The site on this target is hard to satisfy with one kind of side chain. A greasy patch built around phenylalanine and proline lies close to a loop of tyrosine, proline, asparagine and histidine, and charges of both signs are scattered around them. A binder has to bury oil against the first, offer polar groups to the second, and place its own charges without setting like against like. The target was a TdeIII family type II restriction endonuclease from Archaea, a member of a class of enzymes that cut DNA at specific sequences. The binder was a minibinder of three helices. All structures here were modelled, and every effect was a computed comparison of interface scores from a structure prediction model, not a laboratory measurement.

Target sequence: MKPETRDELKKVLLSFVKGIIEVPYSIEELKKAYPFHSLLFPDEAIKTFKKQRAIVTKMGKKLIPQLAEIIAKDQYGMVHQDYKIAGRLDVAKINAIDRIVNELRMGKRSPDHQKEIQEILSKSSARTREVRVIADLFVGDFKQGPLFLEIKSPLPNLDVCAESKKKMLLFQALFMNKNPQAFLGLYYNPYFPNEYNHSFTKRIMDLKREVLIGEEMWNMLGGKGTYDELLNVVEEVRNTLRQK

Starting binder sequence: SRRRRDREEIMEDLIKDVFYMAEGLLFLYADYMDPAEMRELIKFVSDGLNEFYQIFDESGGRDMEELIRAARRFMRRLIRKLREVKERAERRR

In the starting model, helix 1 of the binder ran along the target with M21, L14 and V18 against the target's F41, and helix 3 covered the same patch from the other side with A71 and M75. Helix 2 faced the target's loop at Y188 to H198. This starting design was the first parent.

The first mutant carried E8->T and Y29->R, both on helix 1. The pair was evaluated for its effect on binding to the target, and the predicted call was unfavorable, so the parent stayed. In the parent, E8 formed a salt bridge with the target's R203, and Y29 packed on and hydrogen-bonded to the target's E44. The mutant's model was too uncertain to show what either new side chain touched. Threonine has no charge to offer R203, which may have contributed, but the contacts could not settle it.

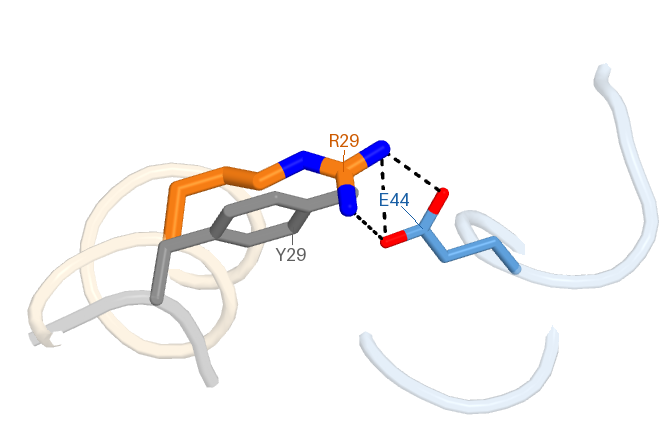
Y29->R beside the target's E44, with the old side chain gray, the new one orange and the target blue. The close-ups each come from a single predicted structure, whose polar contacts are dashed; the description keeps to bonds found in a majority of the models.

Next came D17->S on helix 1 with R72->Q on helix 3. The binder with both replacements was predicted to match the parent, which was kept. S17 still hydrogen-bonded to the target's H37 and packed on H37 and F49. Q72 kept the side-chain hydrogen bond to the backbone of the target's L40 and the packing on F41, losing only its packing on L40. Both new residues are polar, which probably explains why so little changed.

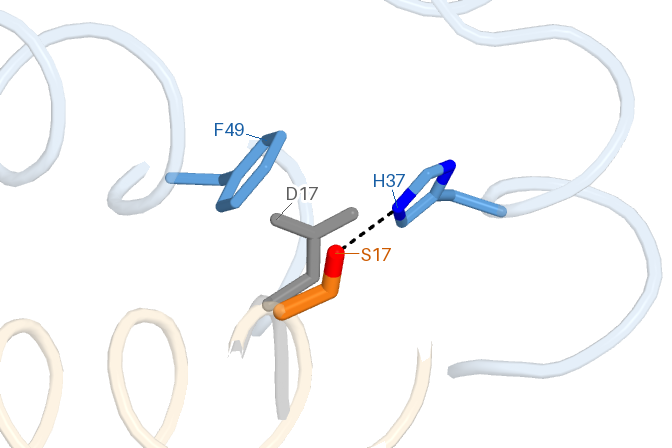
D17->S near the target's H37 and F49.

The following mutant combined M21->W on helix 1 with F56->L on helix 2. Relative to the parent, it was predicted to bind worse, and it was dropped. M21 had sat in the middle of the greasy patch, touching the target's H37, F41, A45, I46 and F49, while its backbone hydrogen-bonded to T48. W21 kept only F41 and F49. L56 held on to the target's F200 but lost S199. Tryptophan was probably too bulky for the space methionine had filled, though the two replacements were never separated.

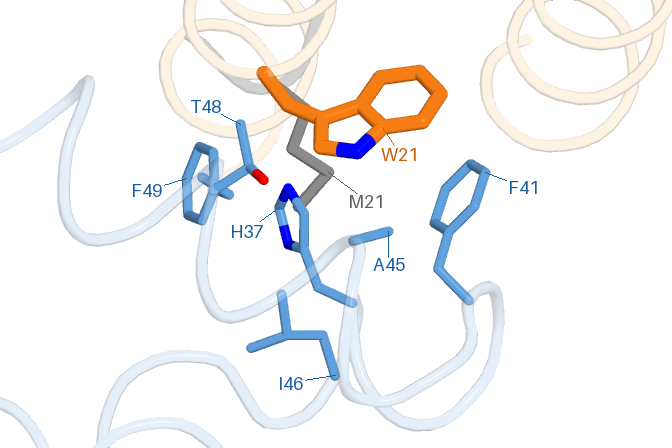
M21->W among the target's H37, F41, A45, I46, T48 and F49.

E23->Q on helix 1 and I42->V on helix 2 were then tried together. The mutant's predicted binding outperformed the parent's, and it became the new parent. Q23 kept its hydrogen bond to, and packing on, the target's Q52, but lost the hydrogen bond E23 had made to Y188. V42, slightly smaller than isoleucine, still packed on the target's F192. Nothing in these contacts accounts for the gain, and the pair has to share the credit.

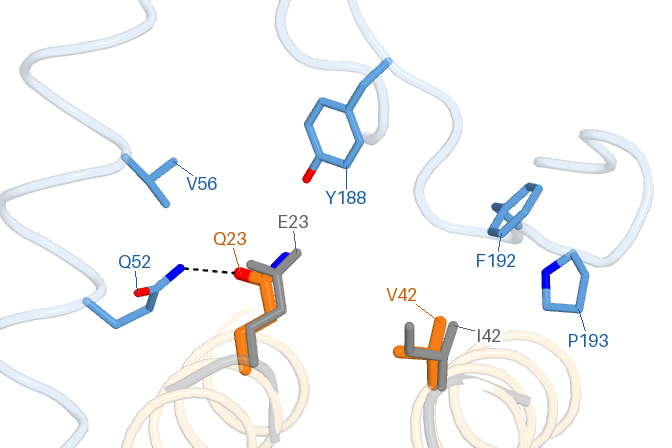
E23->Q and I42->V near the target's Q52, V56, Y188, F192 and P193.

On this parent, R5->D on helix 1 was paired with L49->F on helix 2. Predicted binding outlook: likely negative, and the parent stood. R5 had formed a salt bridge with the target's D159, whereas D5 found no steady partner. L49 had packed on the target's L155, P190 and Y191, and F49 kept only Y191. Reversing the charge beside an aspartate is a plausible part of the cost. New contacts elsewhere, including a salt bridge from E8 to the target's R203, did not make up for it.

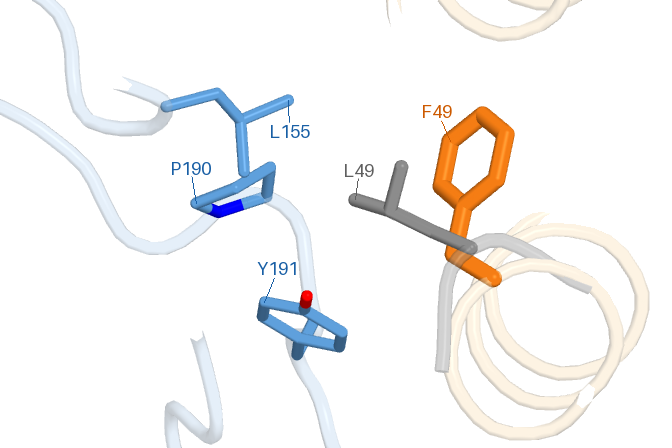
L49->F against the target's L155, P190 and Y191.

L14->Q on helix 1 and A71->G on helix 3 both altered the cover over the target's F41. The pair was evaluated for its effect on binding, and the predicted call was unfavorable, leaving the parent in place. L14 and A71 had each packed on F41, and neither successor touched it steadily. V18 also came away from F41, and D17 lost its hydrogen bond to H37. A polar glutamine and a glycine with no side chain probably gave this aromatic ring too little greasy cover.

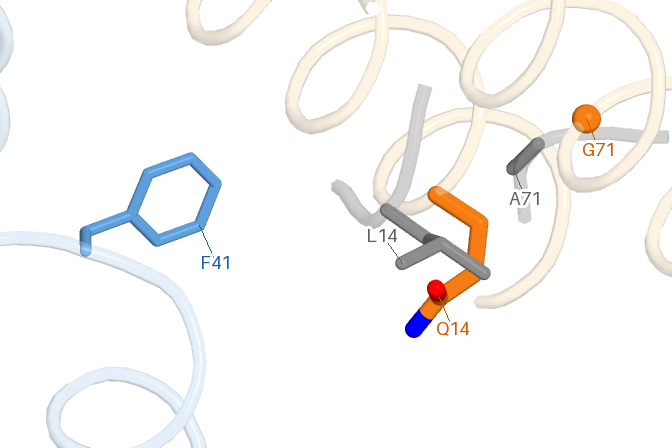
L14->Q and A71->G around the target's F41.

The next mutant held L25->E on helix 1 and R72->K on helix 3. The binder with these replacements was predicted to underperform the parent, which was retained. L25 had packed on the target's E44 and A45, while E25 made no steady contact. K72 still packed on L40 but lost F41 and the hydrogen bond to the backbone of L40. Putting a negative charge near E44 was probably unhelpful, although the lysine may have contributed too.

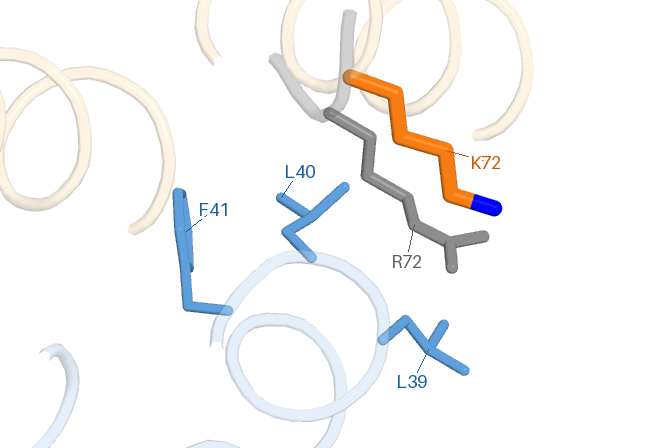
R72->K beside the target's L39, L40 and F41.

K16->R on helix 1 and S46->G on helix 2 followed. Relative to the parent, the mutant was predicted to bind about the same, so nothing was carried forward. R16 still packed on the target's L155 but lost the hydrogen bond to its backbone. G46, with no side chain, gave up hydrogen bonds to the backbone of Y191 and to N194, leaving only slight contact with the loop. E8 gained a salt bridge with the target's R203 and Q23 a hydrogen bond to Y188, which may have balanced the losses.

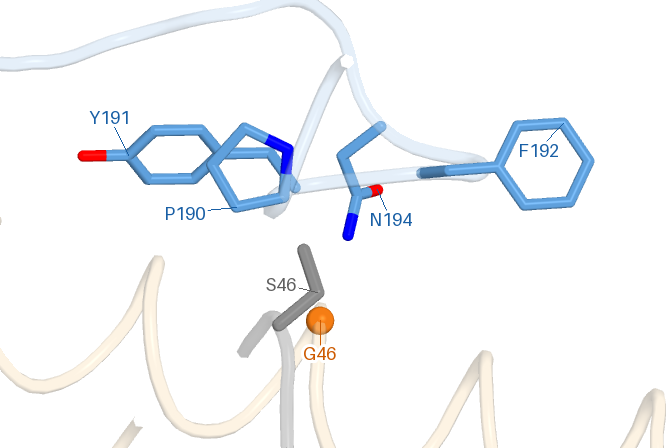
S46->G facing the target's P190, Y191, F192 and N194.

Y53->T on helix 2 was combined with R72->Q, the helix 3 replacement seen earlier with D17->S. The mutant's predicted binding outperformed the parent's by a large margin, and it became the new parent. Y53 had packed only on the target's H198. T53 instead hydrogen-bonded to Y191 and packed on Y191 and N197. Q72 again kept its hydrogen bond to the backbone of L40. E8 now paired with R203, and E12 hydrogen-bonded to H198. The smaller, polar threonine may have let helix 2 suit the loop better. R72->Q had been neutral in its earlier pair, which hints at T53 but does not prove it.

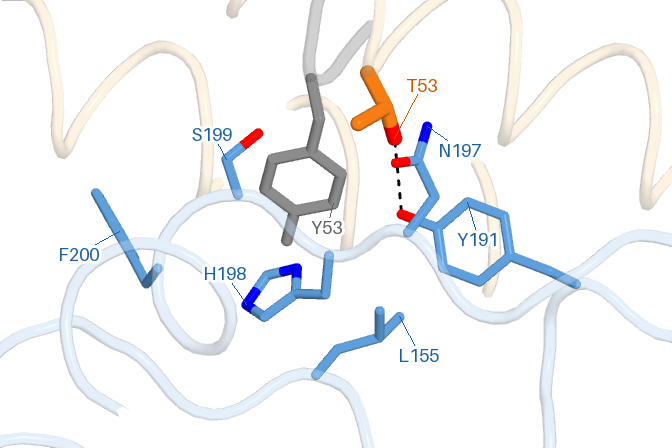
Y53->T near the target's L155, Y191, N197, H198, S199 and F200.

Q23->D on helix 1 then came with A71->F on helix 3. Predicted binding outlook: likely negative, and the parent was kept. Q23 had hydrogen-bonded to the target's Q52 and Y188 and packed on Q52; D23 kept only the hydrogen bond to Q52. F71 still packed on F41, but L14 and Q72 both lost that residue. Aspartate's shorter side chain probably reached less of the target, and the larger F71 may have disturbed its neighbors.

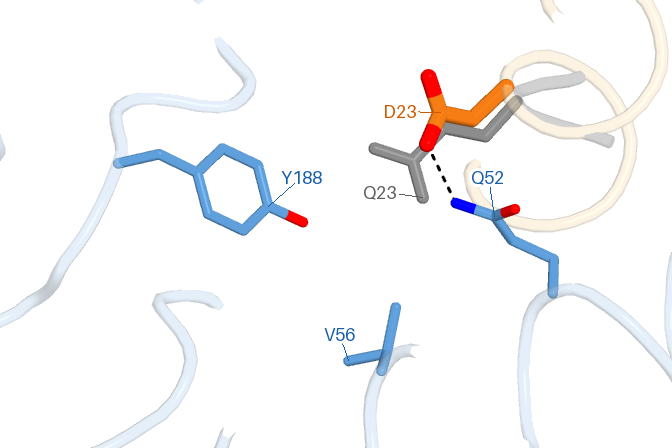
Q23->D near the target's Q52, V56 and Y188.

The next mutant had R3->N and Q23->E, both on helix 1, the second restoring the starting residue. It was evaluated for its effect on binding, and the predicted call was neutral; the parent did not change. Position 3 had no steady target contact before or after. E23 reproduced every contact of Q23 with the target's Q52 and Y188. Glutamate and glutamine are nearly the same size, which fits the result. It also leaves it unclear how much E23->Q had given to the earlier gain.

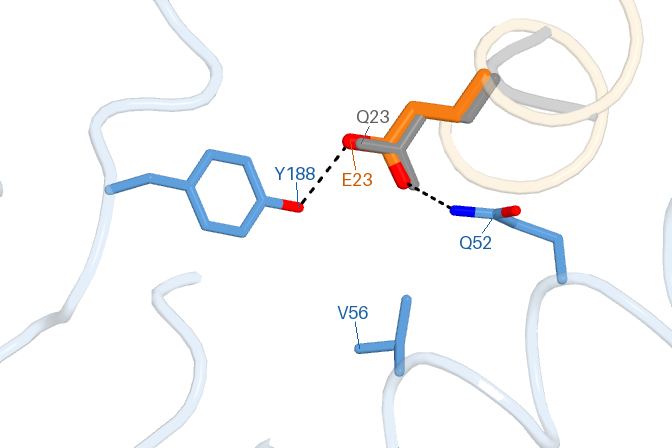
Q23->E near the target's Q52, V56 and Y188.

L14->A on helix 1 and F56->Q on helix 2 both trimmed greasy contact. The binder with this pair was predicted to match the parent, which stayed. A14 no longer reached the target's F41. Q56 exchanged packing on S199 and F200 for a hydrogen bond to S199. E12 and Q23 lost hydrogen bonds, while D17 gained a salt bridge with the target's R53. These gains and losses may have offset one another.

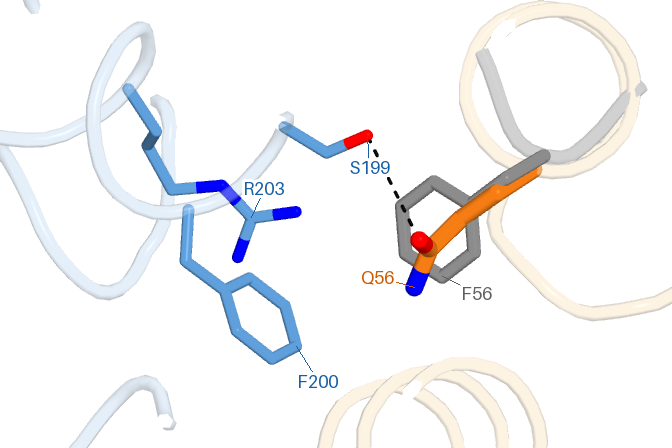
F56->Q near the target's S199, F200 and R203.

R3->E and E12->F, both on helix 1, were tested next. Relative to the parent, the mutant was predicted to bind about the same, and it was not adopted. E3 touched nothing steadily. E12 had hydrogen-bonded to the target's H198 and packed on H198 and F200. F12 kept the packing and extended it to L155, P156 and N157, but lost the hydrogen bond. Extra greasy contact probably only paid for the lost polar one.

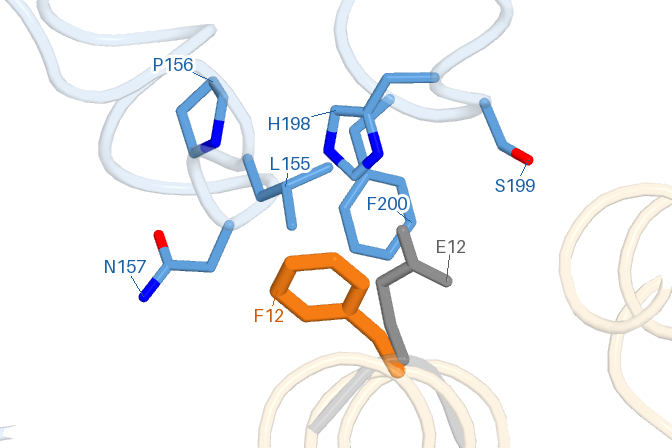
E12->F among the target's L155, P156, N157, H198, S199 and F200.

Helix 2 took both replacements in the next mutant, N50->S and T53->E. Its predicted binding underperformed the parent's, and the parent remained. N50 had packed on the target's Y191 and hydrogen-bonded to N197, while S50 made only faint contact. E53 left Y191 and N197 for H198 and S199, with hydrogen bonds to S199. D57 also lost its salt bridge with K202. The shorter S50 probably surrendered useful loop contact, but E53's share is unknown.

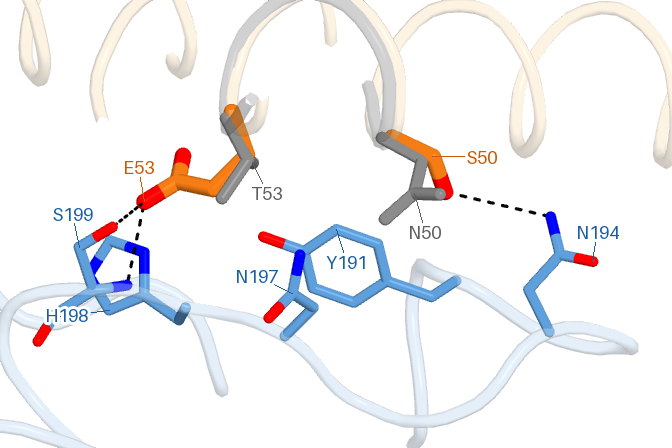
N50->S and T53->E facing the target's Y191, N194, N197, H198 and S199.

K16->M on helix 1 was joined by M75->R on helix 3. Predicted binding outlook: likely negative, with no change of parent. M16 packed on the target's L155 but lost the hydrogen bond to its backbone, a loss K16->R had shared in a neutral pair. M75 had packed on F41 and A45. R75 kept F41, left A45, and gained packing on L40 and a hydrogen bond to its backbone. A likely cost was bringing a charge into the greasy patch.

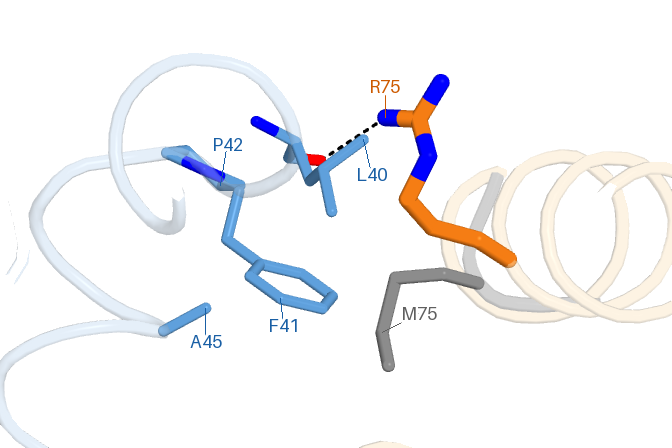
M75->R near the target's L40, F41, P42 and A45.

E12->Y and L28->A, both on helix 1, came next. The pair was evaluated for its effect on binding, and the predicted call was neutral, so the parent was unchanged. Y12 spread over the target's L155, P156, N157, H198 and F200, and hydrogen-bonded to the backbone of L155 and N157. A28 kept only a trace of the packing L28 had made on T48. The larger contact at 12 may have been offset by the smaller one at 28.

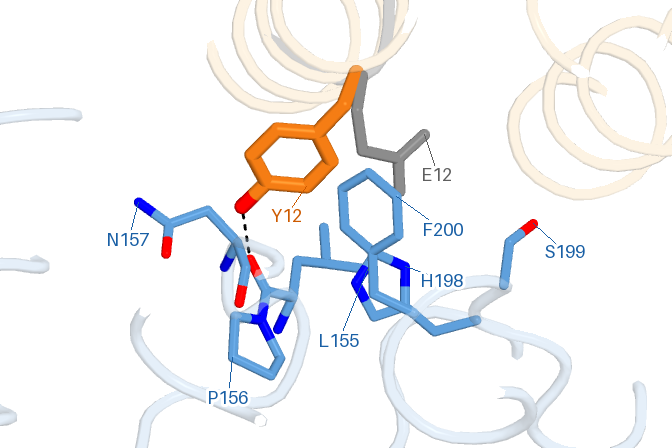
E12->Y among the target's L155, P156, N157, H198, S199 and F200.

The last mutant paired R5->E with E12->Q, again on helix 1. The binder with both replacements was predicted to outbind the parent, and it took over that role. R5 had no steady contact in this parent. E5 formed a salt bridge with the target's R105 and packed on L158, despite sitting near the like-charged D159. Q12 gave up H198 for a hydrogen bond to S199 and kept its packing on F200. The new charge pair probably helped, but Q12 may have done so as well.

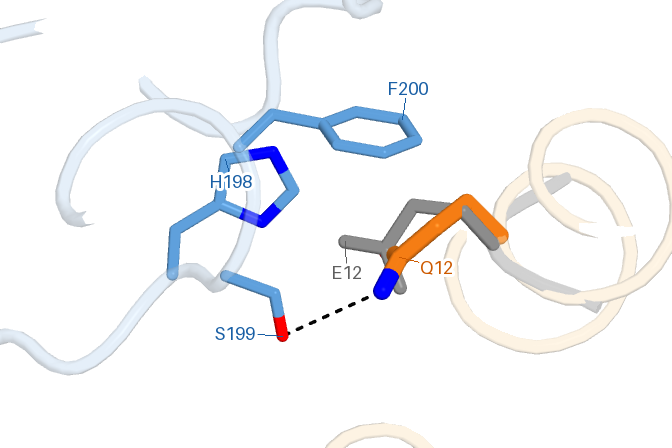
E12->Q near the target's H198, S199 and F200.

That mutant was the overall best, predicted to bind far better than the starting design. It carried R5->E, E12->Q, E23->Q, I42->V, Y53->T and R72->Q.

Final binder sequence: SRRREDREEIMQDLIKDVFYMAQGLLFLYADYMDPAEMRELVKFVSDGLNEFTQIFDESGGRDMEELIRAAQRFMRRLIRKLREVKERAERRR

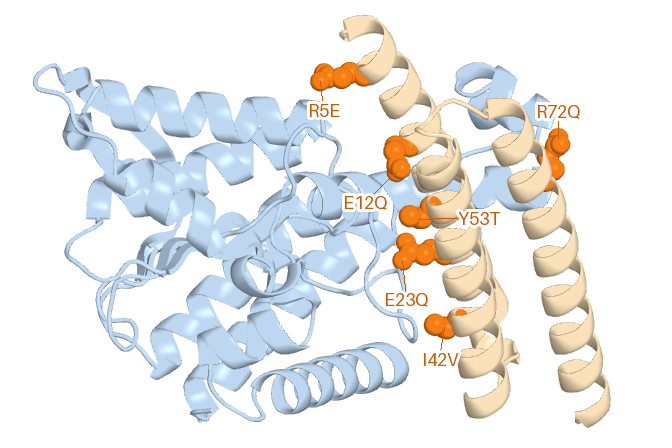
The whole final complex, target pale blue and binder pale orange, with the side chains that differ from the start shown as orange spheres.

Taken together, the predictions favored a binder that treats the site as three neighborhoods. Around the target's F41 and A45, they favored compact greasy side chains: methionine at 21 and 75, and alanine at 71. Tryptophan at 21, arginine at 75, and either glycine or phenylalanine at 71 all appeared in losing pairs. Position 14 was more forgiving, since alanine sat in a neutral pair and glutamine in a losing one. L25 was best left greasy beside E44. At 72, a side chain able to hydrogen-bond to the backbone of L40 served well, as arginine and glutamine both did; lysine lost that bond in a losing pair.

Along the loop from Y188 to N197, the predictions favored modest polar groups on helix 2, with threonine at 53 and asparagine at 50, and leucine at 49 for the greasy contacts. Glutamate at 53 and serine at 50 lost together, so neither can be blamed alone. Position 46 tolerated glycine in a neutral pair. On helix 1, position 23 wanted the length of glutamine or glutamate to reach Q52 and Y188, and aspartate looked too short.

Near the target's arginines, negative charge looked useful: E8 faced R203 and E5 faced R105. D159 lies close by, though, and the shorter aspartate at 5 found no partner in its losing pair. Position 12 accepted glutamate, phenylalanine, tyrosine and glutamine, with glutamine in the best design. The main things to avoid were charge or excess bulk in the F41 patch and side chains too short to reach their polar partners. Because every mutant changed two positions at once, these lessons are leads to test one replacement at a time.